Minibinder design against a mannose-6-phosphate isomerase type II C-terminal domain-containing protein

The target is a mannose-6-phosphate isomerase type II C-terminal domain-containing protein from Pseudomonadota.

Target sequence: MKHDTTIRQNDAGMLRPNDVFLRDTRPWGHFDSLALGSRFQVKSIVVNPGAKLSLQSHVHRAEHWIVVEGTATVTIDQTETLVAENQWVYIPLGAKHRLANDGKVPLQLIEVQTGAYLGEDDIQRYEDIYDRA

Starting binder sequence: SEEEEERLAAKIRRAARELIRLIREMAASGEYPFNGGGDSELAREFRKVVRELVKLFKEFRRMR

Backbone model:
Amino acid sequence: MKHDTTIRQNDAGMLRPNDVFLRDTRPWGHFDSLALGSRFQVKSIVVNPGAKLSLQSHVHRAEHWIVVEGTATVTIDQTETLVAENQWVYIPLGAKHRLANDGKVPLQLIEVQTGAYLGEDDIQRYEDIYDRA
Amino acid sequence: SEEEEERLAAKIRRAARELIRLIREMAASGEYPFNGGGDSELAREFRKVVRELVKLFKEFRRMR
Repeated sequence: MKHDTTIRQNDAGMLRPNDVFLRDTRPWGHFDSLALGSRFQVKSIVVNPGAKLSLQSHVHRAEHWIVVEGTATVTIDQTETLVAENQWVYIPLGAKHRLANDGKVPLQLIEVQTGAYLGEDDIQRYEDIYDRA
Repeated sequence: SEEEEERLAAKIRRAARELIRLIREMAASGEYPFNGGGDSELAREFRKVVRELVKLFKEFRRMR
């Protein structure tokens, strides 16, 4: 086993050794965690053409999505918008939201999470698109 | 090369920290969230950092 998640708080926002370029592969694409601090996390998210994530919400964090390439179809509560390259959108704490790629090229975006708790278990899903055992 | 990837990754981390700093400052002043408008100094800095991050990510992606 490599080693524990670092528990050290760092005002400078230094990356923890285990977070750099850690890739998590999902049926819709993948994400990499690029920075983790006590109250923020930065991810790169790639969504395959035609794929989408589940409609979801978080109770401890807000999210900021910045599109690097492609066009995101973004649902926030009952509103759907397109977010293009170099544009961004804010996902308030508690809001139901979904990221989708209705395009023909990979969608890449930067997600900046802010809040007091950034664990991956802070998620409520409202759609069971990728029910996996 | 590995050295270039590490340099670019460091630039990305610095830009991301700057973006987070700007988000916090703009939220404290009531300017965040915003839809890309506005002409305050913080809003202009925010847009500049966003453009820098997009450029850096495109460069980083090309090297991988």

All structures here are computer models, and every binding outcome is predicted from them rather than measured.

Trial 1 makes the edit L19M in the binder's first helix, where leucine only grazes the target's I66 and V112. Predicted binding is improved, and the edited design becomes the reference. M19 rests against both residues and also reaches the target's H64, so the longer, flexible side chain probably fills this largely hydrophobic patch better.

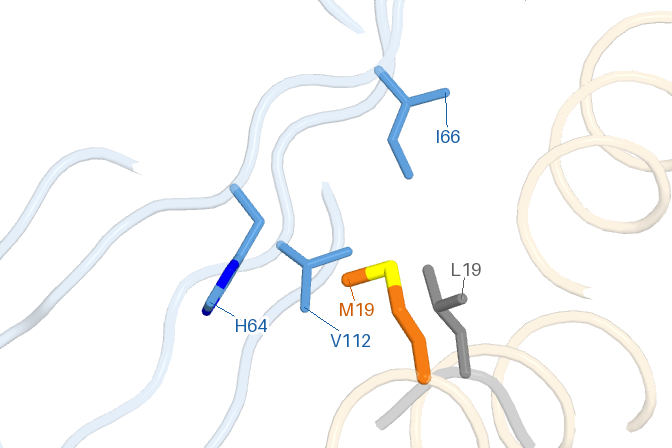
L19M beside the target's H64, I66 and V112, with the old side chain gray, the new one orange and target residues blue. In every panel, a dashed line is a polar contact in that particular model; a bond that most other predictions lack is treated as absent in the text.

Trial 2 pairs A10R, in the first helix, with F60Y, in the second. A10 has no stable contact, while F60 lies against the target's F21 and L34. The pair is predicted to improve binding, and both edits enter the reference. Y60 keeps the ring's contacts and adds a hydrogen bond to the target's D32, while R10 stays clear of the target. The new hydroxyl is a plausible explanation, but neither edit is tested alone.

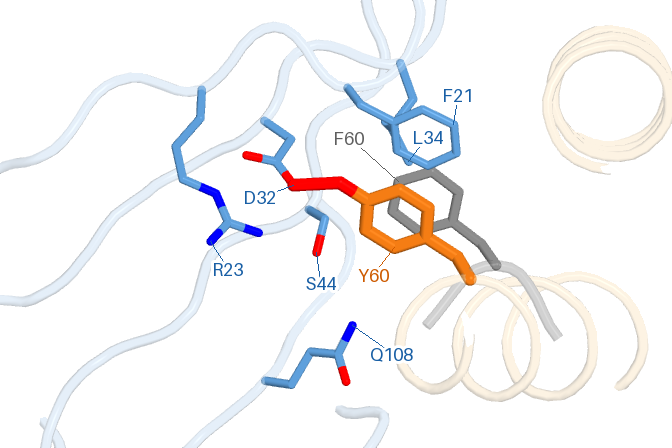
F60Y with nearby target residues, including F21, D32 and L34.

Trial 3 is A16I, at a first-helix alanine touching the target's F40. Predicted affinity rises, and the edit is kept. The binder shifts, placing I16 against the target's V42. Binder P33 gains a backbone hydrogen bond to target W88 and binder F34 meets target V89, though some first-helix contacts are lost. The larger hydrophobic side chain may help by reseating the whole binder.

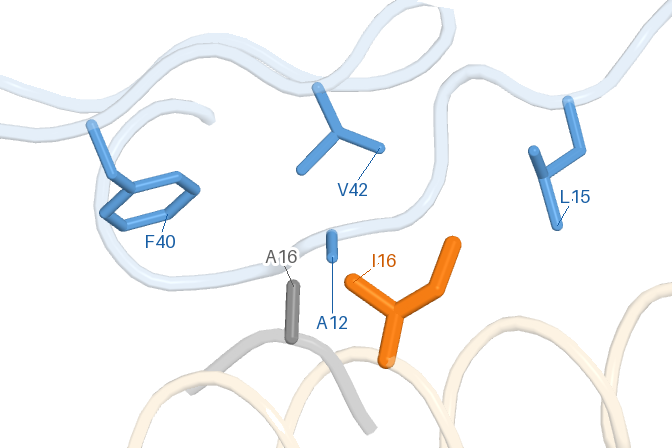
A16I near the target's L15, F40 and V42.

Trial 4 combines G36A, in the loop between the helices, with R64V, at the binder's C terminus. G36 just brushes the target's W88, and R64 rests on the target's P17. By the model, this design is far less likely to bind, and the reference stands. A36 presses on W88, V64 has no lasting contact, and binder P33 and N35 lose their backbone hydrogen bonds to W88. The loop may need glycine's small size or flexibility, but this trial cannot separate the edits.

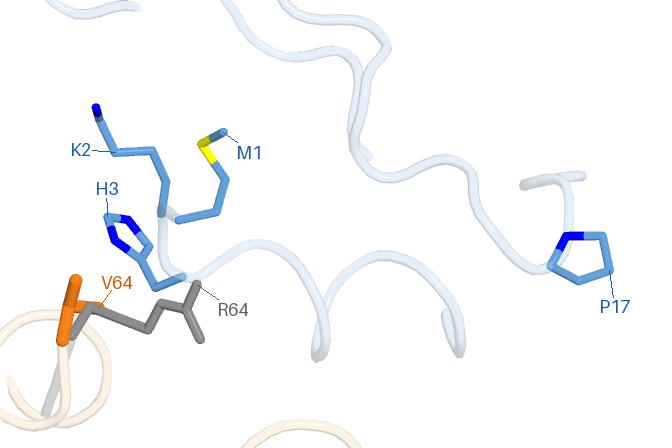
R64V with the target's M1, K2, H3 and P17.

Trial 5 tests F57V in the second helix, where the ring sits against the target's L34, V68 and I110. Predicted binding is reduced, so F57 stays. Valine reaches only V68, the binder moves, and the loop's backbone hydrogen bonds to target W88 disappear. A small side chain apparently cannot span this hydrophobic stretch of the target's sheet.

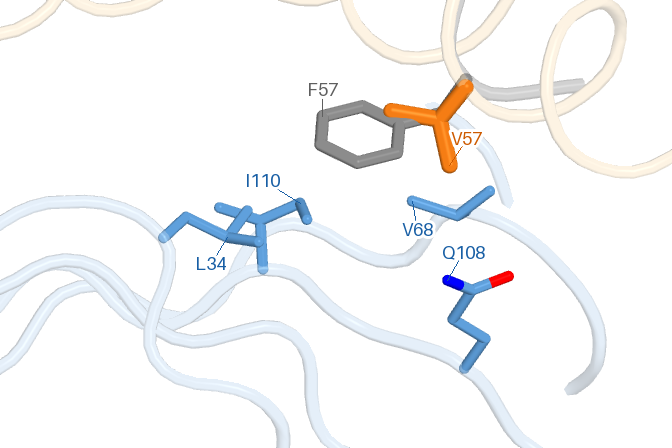
F57V among the target's L34, V68, Q108 and I110.

Trial 6 makes G36F, at the loop glycine that skims the target's W88. Predicted affinity falls sharply, and the edit is dropped. The model cannot place this binder reliably, so there are no new contacts to interpret. Together with trial 4, this suggests that the position has little room for a side chain or needs a backbone shape that glycine adopts most easily.

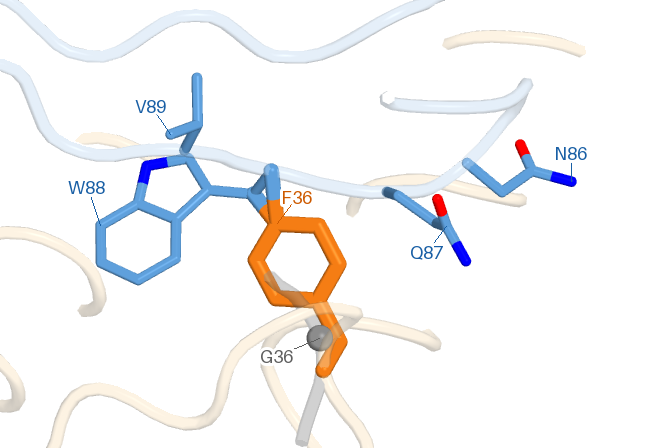
G36F near the target's N86, Q87, W88 and V89.

In trial 7, V50A changes a second-helix valine that contacts the target's I66, N86 and W88. The edit is predicted to impair binding severely and is not kept. Alanine retains only I66, the binder shifts, and its loop loses the backbone hydrogen bonds to W88. Valine's branches probably fill the space between I66 and W88 and help steady the neighboring contacts.

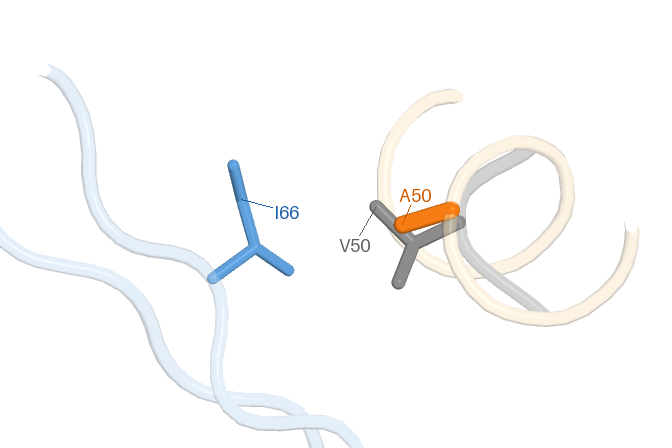
V50A beside the target's I66, with the old binder laid onto the new pose.

Trial 8 tries P33L, at the loop proline whose backbone hydrogen-bonds to the target's W88. The design is less likely to bind, by the model, and proline stays. L33 keeps that bond, but binder N35 loses its own backbone bond to W88 and binder F34 leaves target V89. Proline's rigidity may hold the following residues in position.

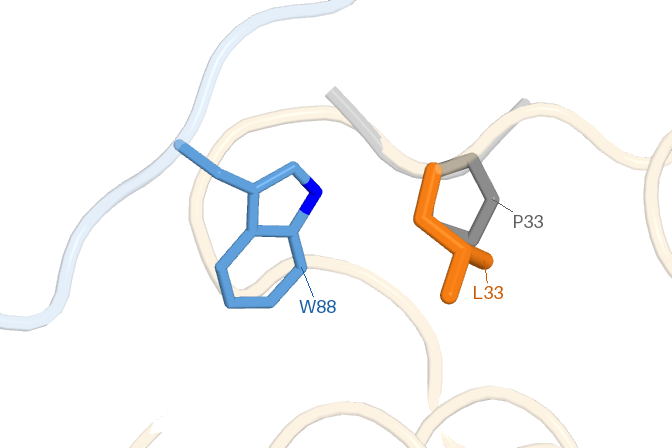
P33L next to the target's W88.

Trial 9 makes R64V by itself, replacing the terminal arginine that lies on the target's P17. Predicted binding is reduced, and the reference is unchanged. V64 finds no stable partner, and binder Y60 loses a hydrogen bond to the backbone of target L15. A short hydrophobic residue may suit this chain end poorly. The predicted loss is smaller than in trial 4, which suggests that G36A added harm there.

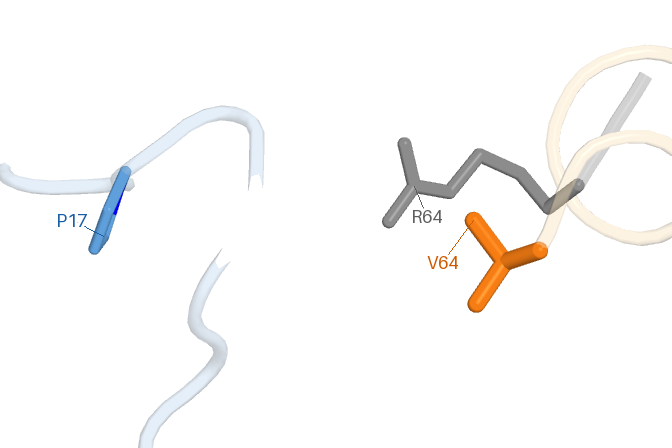
R64V near the target's P17.

Trial 10 is F57L, at the phenylalanine that bridges the target's L34, V68 and I110. Predicted affinity falls steeply, so the edit is discarded. Leucine touches only L34 and the binder moves, separating its M19 from target I66 and its I23 from target H64. Since valine also covers only part of this patch, the breadth of the ring seems to matter beyond hydrophobicity alone.

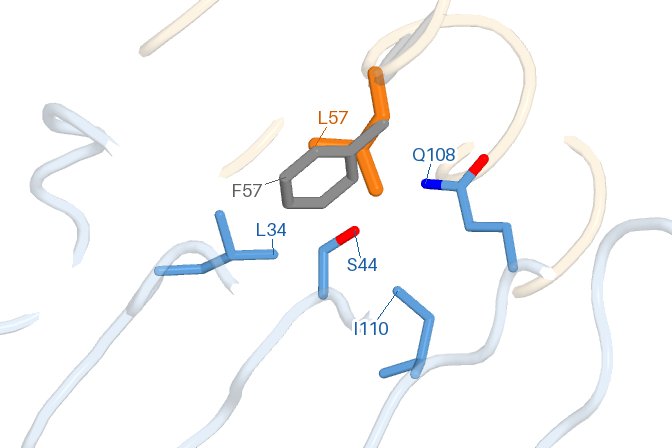
F57L with the target's L34, S44, Q108 and I110, the old binder laid onto the new pose.

Trial 11 joins E5P, early in the first helix, with R64F. E5 has no lasting target contact, and R64 touches the target's P17. The model rates this design much less likely to bind, and neither edit is kept. Neither new residue settles against the target, and binder Y60 again loses its hydrogen bond to the backbone of target L15. Proline could disturb the helix, and phenylalanine could suit the terminus as poorly as valine, but their shares are unknown.

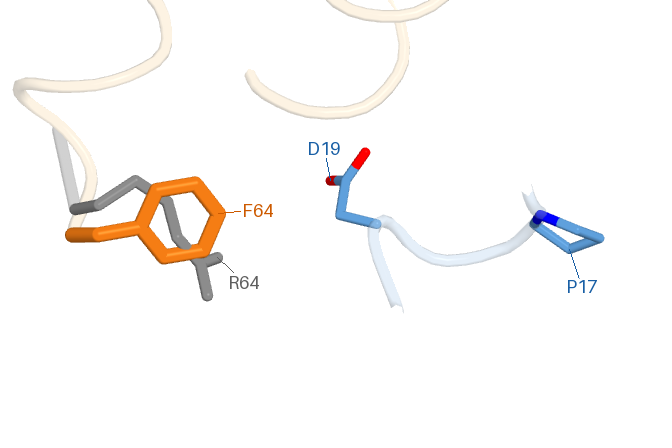
R64F near the target's P17 and D19.

Trial 12 makes Y32L in the binder's loop, where tyrosine leans on the target's Y90. This is predicted to impair binding, so Y32 remains. Leucine contacts the target's H64 instead, and the loop rearranges, losing its backbone hydrogen bonds to target W88. Contact between the aromatic rings probably helps align the loop with that strand.

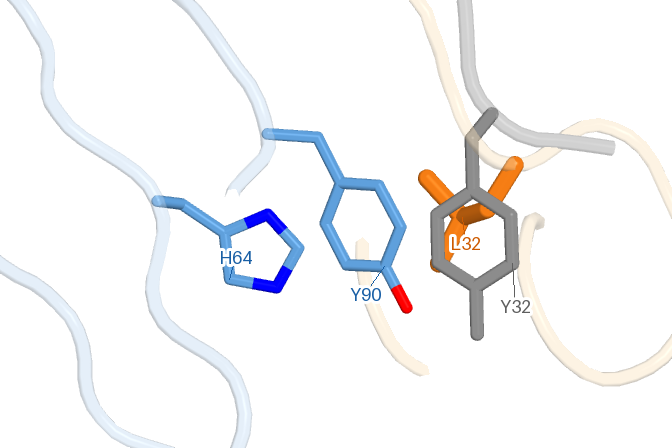
Y32L with the target's H64 and Y90.

Trial 13 tests F46Y, at a second-helix ring lying against the target's W88. Predicted binding is improved, and this design becomes the reference. Y46 stays on W88, while binder N35 now rests on W88 too and trades its backbone-to-backbone hydrogen bond for a side-chain bond to that residue's backbone. The added hydroxyl shows no target partner, so any benefit may be indirect, through the loop.

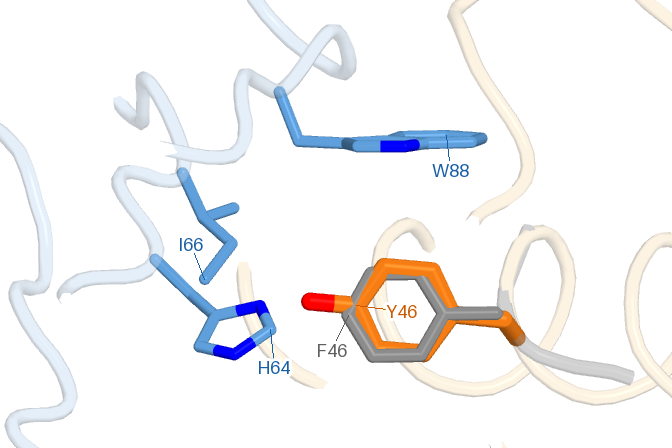
F46Y with the target's H64, I66 and W88.

Trial 14 applies M19L, returning to the starting residue where methionine contacts the target's I66 and V112. Predicted affinity falls, and M19 is retained. Leucine touches the same residues, so the contacts do not explain the difference. The result agrees with trial 1, and methionine may simply conform better to this surface.

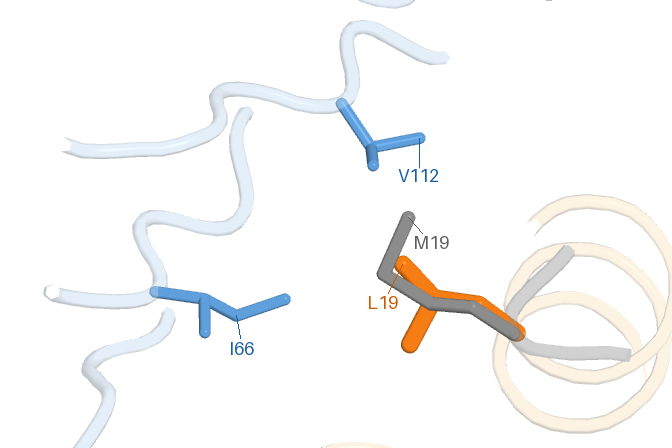
M19L against the target's I66 and V112.

Trial 15 combines R61N and R64Q at the binder's C-terminal end. R61 forms a salt bridge with the target's E69 and a hydrogen bond with its Q108, while R64 has no stable contact in the current reference. By the model, the design is more likely to bind, and both edits are carried forward. N61 keeps the bond to Q108 without the salt bridge, and Q64 stays free. The contacts offer no clear reason. Smaller, neutral polar residues may suit this end, but neither edit can be credited alone.

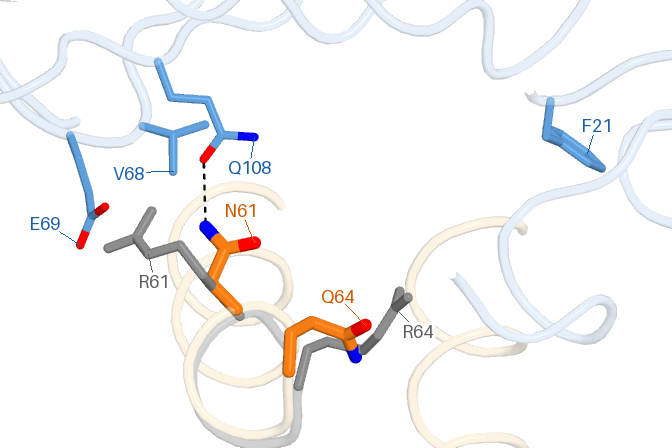
R61N and R64Q with the target's F21, V68, E69 and Q108.

Trial 16 makes E6R and A27E in the first helix, where neither old residue holds a target contact. Predicted binding is essentially unchanged, and the reference stays. E27 touches and hydrogen-bonds to the target's T114, while R6 finds no partner. An exposed hydrogen bond may gain little over bonding to water, or the edits may offset each other.

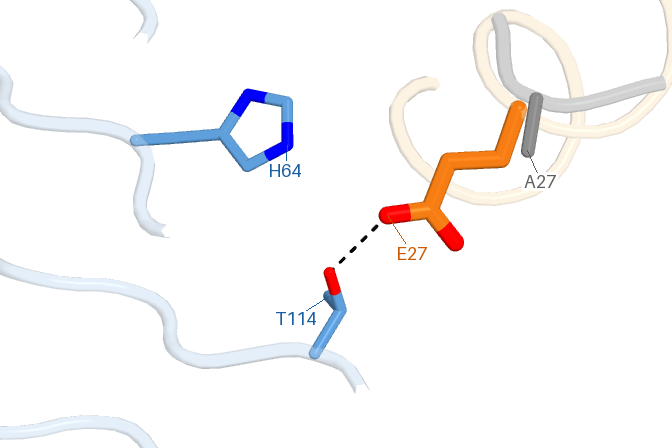
A27E near the target's H64 and T114.

The best design overall comes from trial 15 and carries A10R, A16I, L19M, F46Y, F60Y, R61N and R64Q. Its modelled interface is confident, and it is predicted to be far more likely to bind than the start.

Final binder sequence: SEEEEERLARKIRRAIREMIRLIREMAASGEYPFNGGGDSELAREYRKVVRELVKLFKEYNRMQ

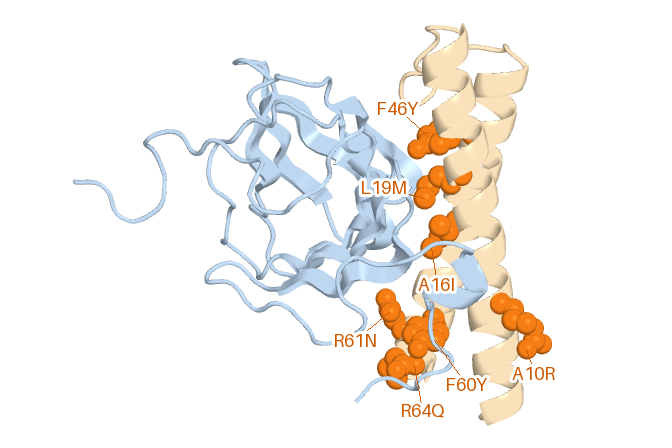
The final complex, with the target pale blue, the binder pale orange and side chains that differ from the start as orange spheres.

The predictions favor broad hydrophobic coverage of the target's sheet. On the binder's first helix, that means isoleucine at 16 against target V42 and methionine at 19 against I66 and V112, supported by binder I20 and I23. On the second, they favor valine at 50 between target I66 and W88, and phenylalanine at 57 across L34, V68 and I110.

Around the target's W88 and Y90, the model prefers tyrosine at binder positions 32 and 46, proline at 33 and glycine at 36, with P33 and N35 hydrogen-bonding to W88. Near the C terminus it favors polar residues: N61 bonds to target Q108, Q64 accompanies it, and the salt bridge to target E69 appears dispensable. Y60 arrives in a favorable pair of edits but has no stable contact in the final model.

The predictions argue against smaller side chains at binder positions 50 and 57, replacing the loop's Y32, P33 or G36, and a hydrophobic residue at 64. Many of the disfavored designs lose backbone hydrogen bonds to target W88, so that strand is worth checking even after a distant edit.